# Editing a minibinder against a bacterial thioredoxin-dependent peroxiredoxin

The target is a bacterial thioredoxin-dependent peroxiredoxin.

Target sequence: MLKEGERAPDFKLKSQDGSVVQLSNLLTSGFVVLYFYPKDDTPGCKKQACSFRDLSQEFRAEGAEIIGISVDDVASHKQFHEKYGLNFTLLADPDKKVTEMYGVKSTLGMAKRVTFVIDQGGIIKKIYPDVDVAVHAQEVLSFIKSLKKK

Starting minibinder: QKKKKKSKKEKKLEKELKKARFEYYKAVDIYQILAKALKKEGKKKSKKKKKIIKAIAKVKRKMRKYARQILRLQRRLKKLQ

Here is the predicted structure of the unmutated complex.
């Protein structure tokens, strides 16, 4: 199990648009909020994604990029992204390798709902293992703001 | 705008509500995944279909349990606010 203070494992995955995205490249620009979720277009996953969408400009103002990962494929992510007007990147992990590498694969073979806040140096600053989708996006934003005041 | 200081009891109830919502939405997402899987099995009986039906019943019980818990916690929090 990854721990706060450890280096986040690097990876490359395809986005909802088919482009290749690498975590280490994203981190050159600031914080990454890497959130794993079980499946596209389920009620909890929809609520979580829409909450991040609604706060995306606030995250960008703090120098943080929101990245969602699930084991769904690129086509599923594209449909989910378009259906709800999502404005941040969804990464496809159909081989489940990144999900396993982060230690968040469930017994059902899907990603657990776990969020990692990763700083520009690639260090995990916070892990949220028991996400309440009703308040999660705001709690993550508040945490990032608290780090920048230090 | 001024924020009212939260009591120790209010903070505890908020933590319990957060966990109950986590479990509720986890169960709701699993239910929808299982419901889609059941639909793909068609109308004929099979061992796989029976396992899916049994899993749906289990997750529905969890959904009801946590839905009731969320409502109780919300009412208690409202009385403190």
């Amino acid at each position: 199990m990854l721990k706060e203070g450890e280096r986040a494992p690097d990876f490359k995955l395809k986005s909802q648009d088919g482009s290749v995205v690498q975590l280490s490249n994203l981190l050159t620009s600031g914080f990454v909020v890497l959130y794993f979720y079980p499946k596209d277009d389920t009620p909890g996953c929809k609520k979580q994604a829409c909450s991040f969408r609604d706060l995306s400009q606030e995250f960008r103002a703090e120098g943080a990029e929101i990245i969602g990962i699930s084991v769904d494929d690129v086509a599923s992510h594209k449909q989910f992204h378009e259906k709800y007007g999502l404005n941040f990147t969804l990464l496809a992990d159909p081989d489940k390798k990144v999900t396993e590498m982060y230690g968040v694969k469930s017994t059902l073979g899907m990603a657990k709902r776990v969020t990692f806040v990763i700083d520009q140096g690639g260090i995990i600053k916070k892990i949220y293992p028991d996400v309440d989708v009703a308040v999660h996006a705001q709690e993550v934003l508040s945490f990032i703001k608290s780090l920048k005041k230090k | 705008q001024k924020k009212k200081k939260k009591s120790k009891k209010e903070k505890k109830l908020e933590k319990e509500l957060k966990k109950a919502r986590f479990e509720y939405y986890k169960a709701v997402d699993i239910y929808q995944i299982l419901a889609k899987a059941l639909k793909k099995e068609g109308k004929k009986k099979s061992k796989k279909k029976k396992k899916i039906i049994k899993a749906i019943a289990k997750v529905k019980r969890k959904m009801r349990k946590y839905a009731r818990q969320i409502l109780r916690l919300q009412r208690r929090l409202k009385k403190l606010q």

All structures and effects described here come from computation, and none has been measured in an experiment.

## Positions 18 and 29 on the binder's first helix

The first variant changes binder Lys18 to Glu and Asp29 to Gln, and it comes out behind the starting design in the prediction. Neither sequence settles into a reliable position on the target, so there are no contacts to explain the difference or to separate the edits. The starting design remains the parent.

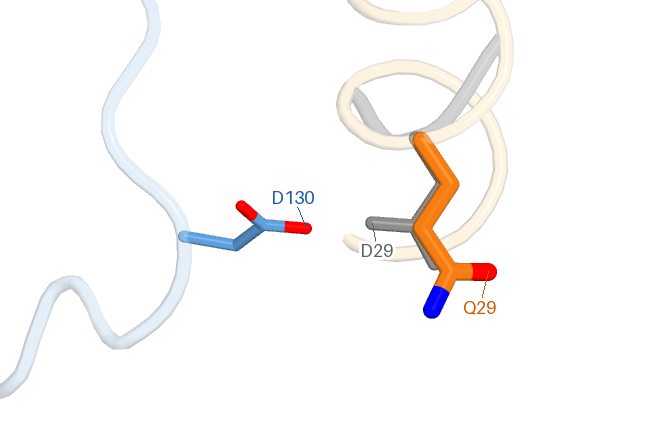
Asp29 to Gln near target Asp130, with the old binder laid onto the new pose, the old side chain in gray, the new one in orange and target residues in blue. Each close-up shows one of several predicted models, with close polar atoms joined by dashes; some don't hold up in repeat predictions, and the text doesn't count them.

Changing binder Lys18 to Arg is predicted to boost binding greatly. Where the parent has no well-defined placement, this variant docks, with Arg18 forming a salt bridge to target Glu139 and a hydrogen bond to the backbone of target Asp130. Lysine is also positive, so the gain probably comes from arginine's longer reach and its broad guanidinium group, which can donate hydrogen bonds in several directions. This variant becomes the parent.

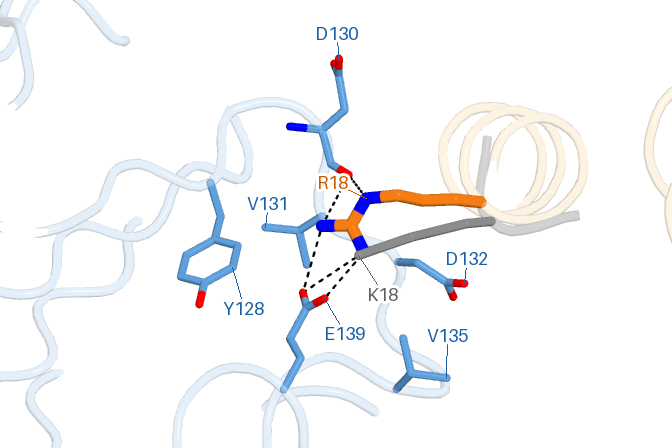
Lys18 to Arg, shown with target Asp130, Asp132, Glu139 and their neighbors.

## Along the helix, by the target's loops and Pro43

With binder Lys36 changed to Arg, the variant comes out far behind in the prediction. Lys36 has no lasting contact with the target in the parent, yet the variant cannot be placed with confidence. The contacts do not explain this, and the parent keeps its lysine.

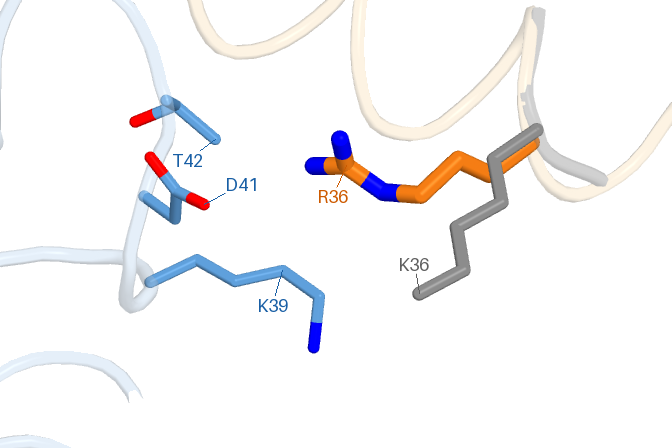
Lys36 to Arg, laid onto the parent's pose beside target Lys39, Asp41 and Thr42.

Together, binder Lys19 to Asp and Ile30 to Val are predicted to diminish binding sharply. In the parent, Lys19 makes no regular contact and Ile30 rests against target Leu108, while the variant has no dependable pose. Valine may be too short for that hydrophobic contact, or the new aspartate may be repelled by the acidic loop around target Asp130. Neither edit can be blamed alone, and both are dropped.

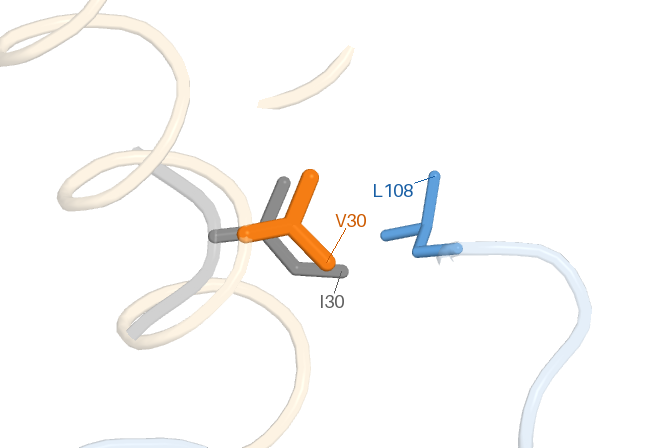
Ile30 to Val, laid onto the parent's pose next to target Leu108.

Lengthening binder Asp29 to Glu puts the variant far behind in the prediction. Asp29 packs against and hydrogen-bonds to target Thr42, accepts a hydrogen bond from the backbone of target Gly44, and forms a salt bridge with target Arg113. With glutamate, the docking becomes uncertain. The charge is unchanged, which suggests that the extra methylene carries the carboxylate beyond the spot where these partners meet. Asp29 stays.

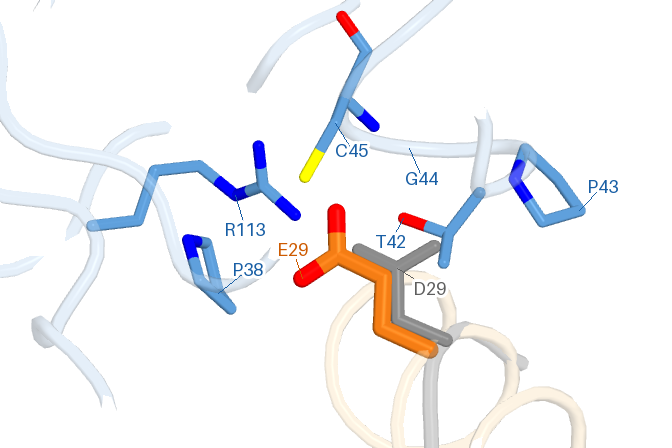
Asp29 to Glu, overlaid on the parent's pose with target Thr42, Gly44, Arg113 and nearby residues.

The edit of binder Tyr25 to Asp is predicted to diminish binding by a wide margin. The tyrosine lies against target Gly44, Lys47 and Val133, and the aspartate variant finds no convincing pose. A small, charged side chain probably cannot cover the surface that a flat ring does, even with a target lysine close by. The parent is retained.

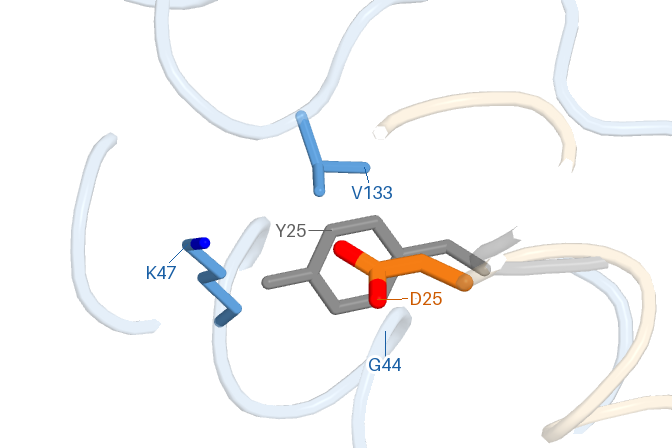
Tyr25 to Asp, with target Gly44, Lys47 and Val133.

Trimming binder Val28 to Ala brings the variant out ahead in the prediction. Both side chains touch target Pro43, but with alanine in place, binder Tyr25 reaches that proline too. Elsewhere, binder Arg18 gives up its hydrogen bond to the backbone of target Asp130, and binder Phe22 leaves target Val131. The smaller residue may let the helix settle more snugly around the proline, and alanine also suits a helix better than branched valine does. Ala28 is carried forward in the new parent.

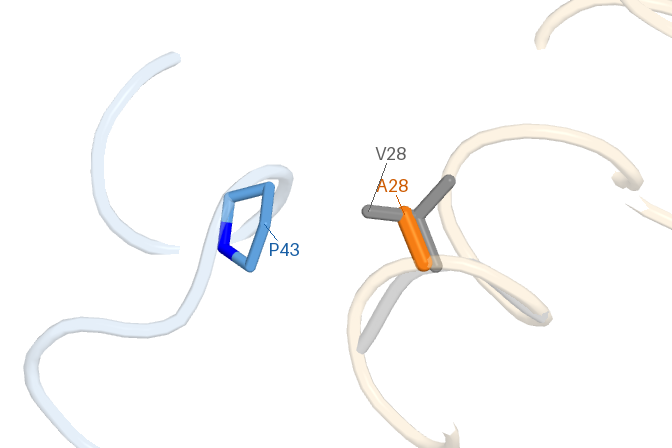
Val28 to Ala, beside target Pro43.

## The side facing target Asp132

Replacing binder Arg21 with Gln leaves the variant far behind in the prediction. Arg21 forms a salt bridge with target Asp132 and lies along that residue and target Ala134. The variant docks differently, with Gln21 hydrogen-bonded to target Lys39 and packed against it and target Met110. The arginine seems to help fix where the helix sits, and the new contacts do not make up for its loss. The edit is set aside.

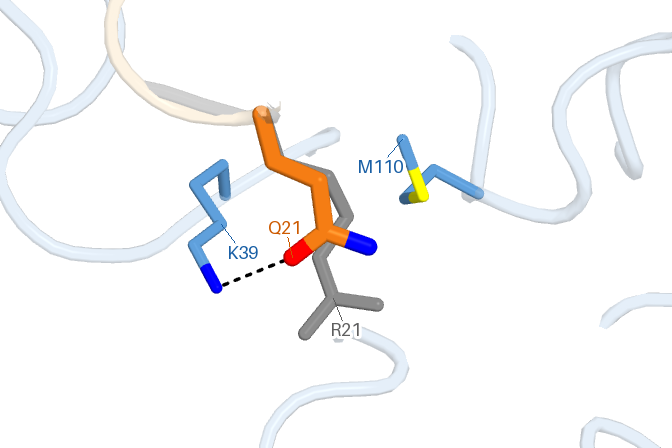
Arg21 to Gln near target Lys39 and Met110, with the old binder laid onto the new pose.

Binder Arg21 to Trp is predicted to diminish binding steeply. The binder again adopts another pose, trading the salt bridge to target Asp132 for packing of the indole against target Lys39, Leu108 and Met110. Bulk alone apparently cannot stand in for a long, positive side chain, so the parent keeps Arg21.

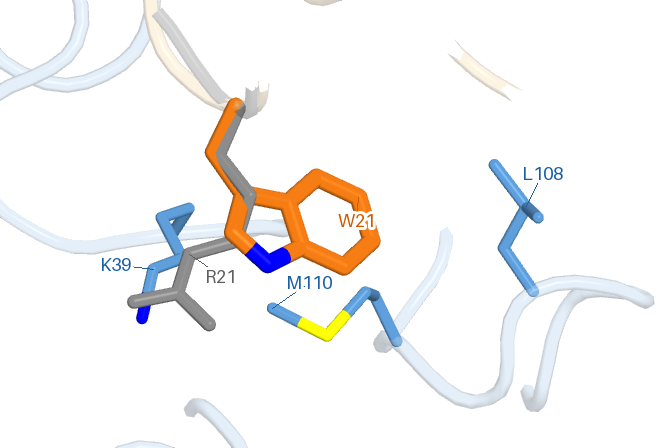
Arg21 to Trp near target Lys39, Leu108 and Met110, with the old binder laid onto the new pose.

A variant combining binder Arg21 to Asp with Asp29 to Asn comes out far behind in the prediction, and its position on the target is unresolved. The first edit would put a negative charge opposite target Asp132, and the second removes the charge that pairs with target Arg113. Either could be enough, and neither is kept.

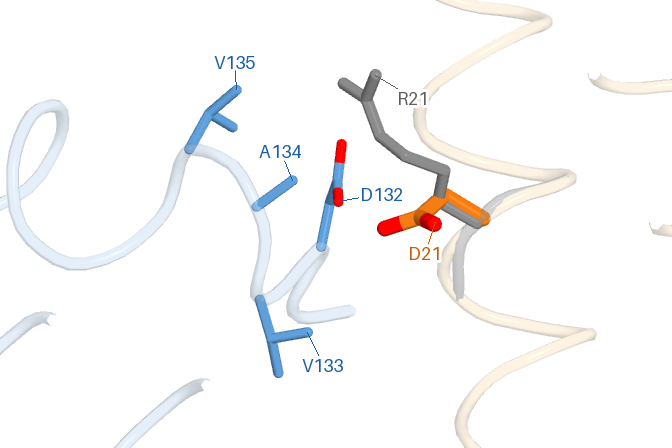
Arg21 to Asp, superimposed on the parent's pose beside target Asp132, Val133, Ala134 and Val135.

Swapping binder Arg18 for Tyr is predicted to diminish binding substantially. In the current parent, Arg18 packs against target Asp132 and pairs with target Glu139. In the variant the pose shifts, Tyr18 lies against target Lys39, and binder Tyr25 loses touch with target Pro43. A neutral ring has no charge to offer the acidic patch, and the earlier result with lysine suggests that arginine's shape matters as well. Arg18 remains.

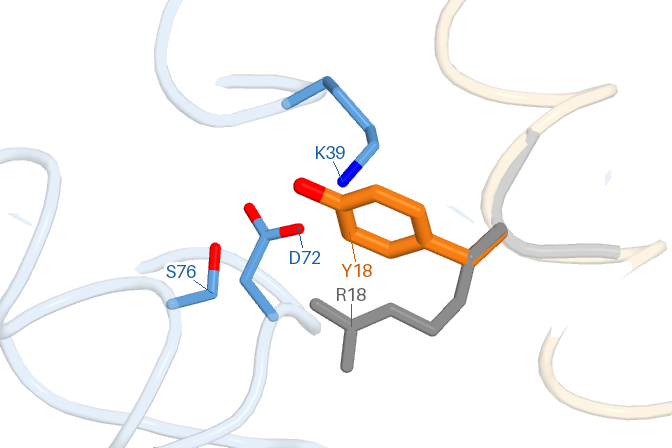
Arg18 to Tyr with target Lys39, Asp72 and Ser76, the old binder laid onto the new pose.

## The center of the interface, around target Gly44

When binder Tyr25 is changed to Arg, the variant falls far behind in the prediction. The parent's ring spans target Pro43, Gly44, Lys47 and Val133, whereas the variant has no trustworthy placement. Arginine is large, but it is flexible and would bring a positive charge near target Lys47 and Arg113, so it probably makes a poor substitute for the ring. The parent is unchanged.

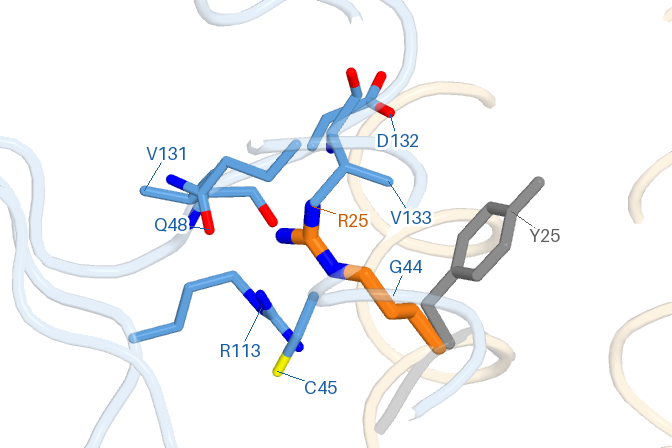
Tyr25 to Arg, laid onto the parent's pose among target residues including Gly44, Arg113 and Val133.

On its own, binder Asp29 to Asn is predicted to diminish binding severely. The variant no longer docks reliably, so the aspartate's links to target Thr42, Gly44 and Arg113 have no clear counterpart. Asparagine is about the same size and can hydrogen-bond, but it cannot form the salt bridge. Read alongside the glutamate variant, this suggests that the site needs both a negative charge and a short reach. Asp29 is kept.

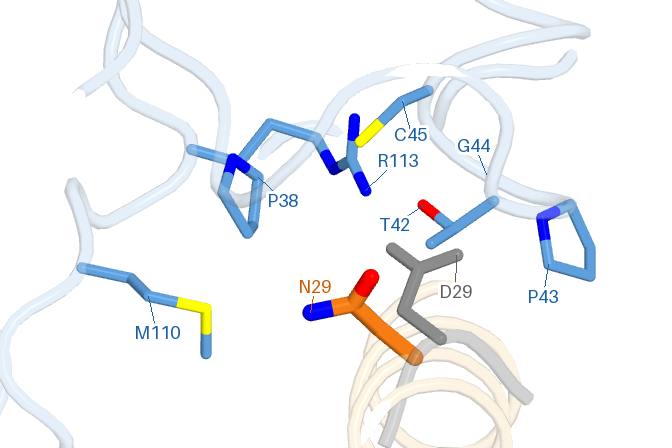
Asp29 to Asn, overlaid on the parent's pose with target Thr42, Gly44, Arg113 and surrounding residues.

Binder Tyr25 to Thr comes out a long way behind in the prediction. Threonine still touches target Val133 but misses target Pro43, Gly44 and Lys47. Other packing is lost too: binder Arg21 leaves target Ala134, binder Ala28 leaves target Pro43, and binder Gln32 leaves target Thr42. Binder Arg18 regains its hydrogen bond to the backbone of target Asp130, and binder Ile33 meets target Thr42, but these gains do not compensate. The ring appears to seat its neighbors as well as itself, and it stays in the parent.

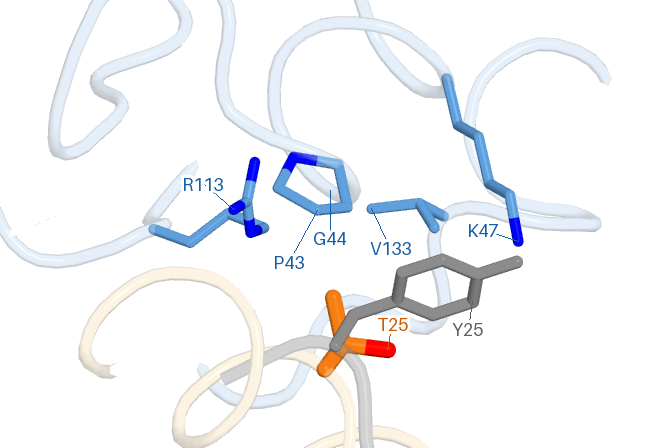
Tyr25 to Thr, shown with target Pro43, Gly44, Lys47, Arg113 and Val133.

## The flanking loops and the surface between them

Making binder Phe22 to Ser and Lys36 to Arg together is predicted to boost binding. Phe22 only packs against target Asp130, whereas Ser22 hydrogen-bonds to that residue and to the backbone of target Val131. Binder Lys19 and Lys26 also gain salt bridges to target Asp130, perhaps because the bulky ring is out of their way. Farther along the helix, Arg36 hydrogen-bonds to the backbone of target Asp40 and Asp41, where the lysine had no stable partner.

The credit cannot be divided between these edits. Lys36 to Arg alone came out far behind in an earlier parent that still had Phe22 and Val28, so its effect may depend on the rest of the helix. Both edits pass into the new parent.

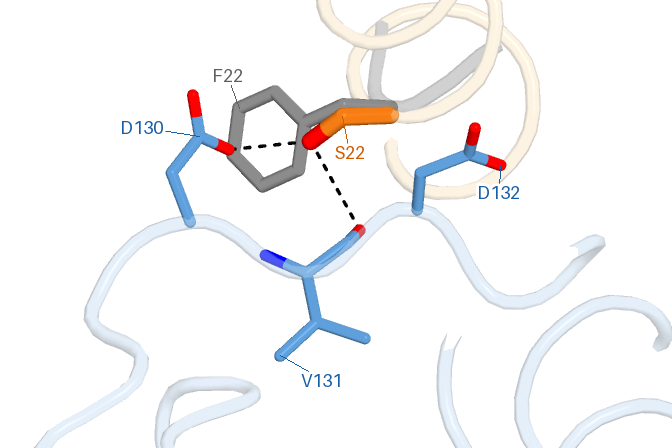
Phe22 to Ser, with target Asp130, Val131 and Asp132.

The pairing of binder Tyr25 to Phe with Arg36 to Asn comes out about level with the parent in the prediction. Phenylalanine covers target Pro43, Gly44, Lys47 and Val133 just as tyrosine does, which suggests that the ring matters more than the hydroxyl. Asn36 loses the arginine's hydrogen bonds to the target backbone, and binder Gln32 loses its own to the backbone of target Asp41. Those bonds may add little, although opposing effects of the edits could also cancel. The parent stands.

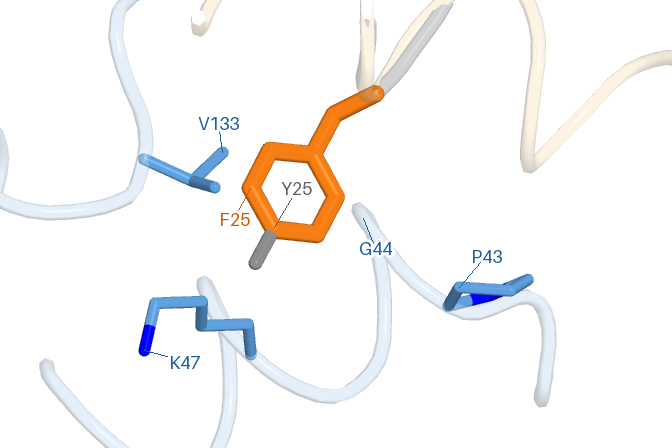
Tyr25 to Phe, with target Pro43, Gly44, Lys47 and Val133.

Shortening binder Arg21 to Ser is predicted to diminish binding heavily. The salt bridge to target Asp132 and the packing on target Asp132 and Ala134 disappear, and the binder takes up a different pose with Ser21 against target Lys39. As with glutamine and tryptophan, the helix seems to lose its register without the arginine. The edit is not adopted.

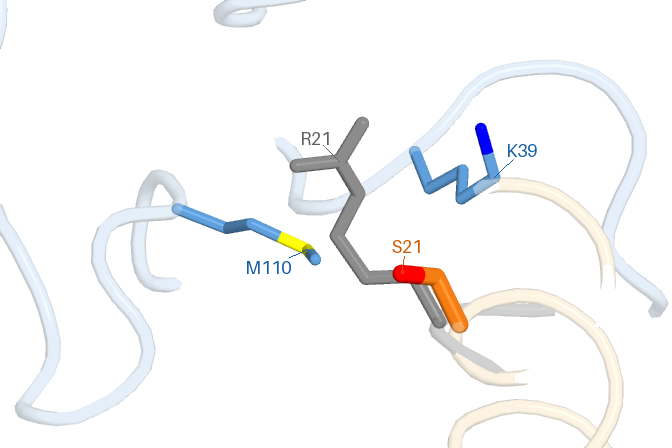
Arg21 to Ser near target Lys39 and Met110, with the old binder laid onto the new pose.

## The complex as a whole

The best design carries Lys18 to Arg, Phe22 to Ser, Val28 to Ala and Lys36 to Arg. It comes out far ahead of the starting design in the prediction, with a confidently modelled interface formed by its first helix.

Final minibinder: QKKKKKSKKEKKLEKELRKARSEYYKAADIYQILARALKKEGKKKSKKKKKIIKAIAKVKRKMRKYARQILRLQRRLKKLQ

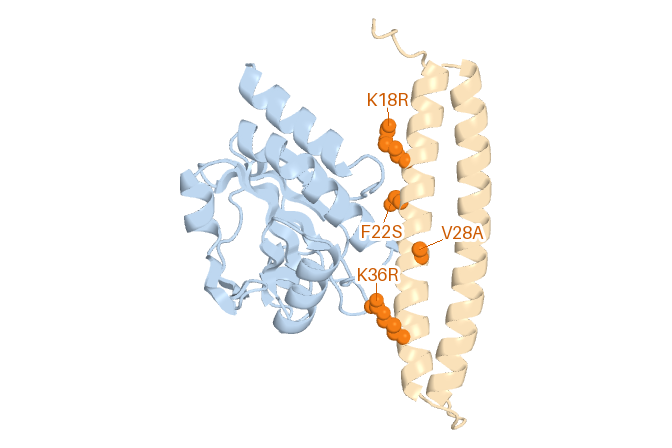
The whole final complex, with the target in pale blue, the binder in pale orange and the side chains that differ from the start as orange spheres.

The predictions favor a helix anchored by binder positions 18, 21, 25 and 29. Position 29 needs aspartate, short and negative, to meet target Thr42, Gly44 and Arg113. Position 25 needs an aromatic ring across target Pro43, Gly44, Lys47 and Val133, either tyrosine or apparently phenylalanine. Positions 18 and 21 both favor arginine beside target Asp132, with Arg21 supplying the salt bridge. Arg18's pairing with target Glu139 is absent from the final model.

Around these anchors, the predictions favor alanine over valine at binder position 28, against target Pro43. Serine at 22, flanked by lysines at 19 and 26, suits target Asp130, though it was tried only together with Arg36, whose own value is uncertain. Binder Ile30 and Ile33 add nonpolar packing against target Leu108 and Met110, respectively, but neither was tested alone. Binder Glu23 sits near the like charge of target Asp130, with an effect that remains untested.

The changes to avoid, according to the predictions, are lengthening or neutralizing binder Asp29, putting a small or charged residue at position 25, and giving up the arginine at 18 or 21.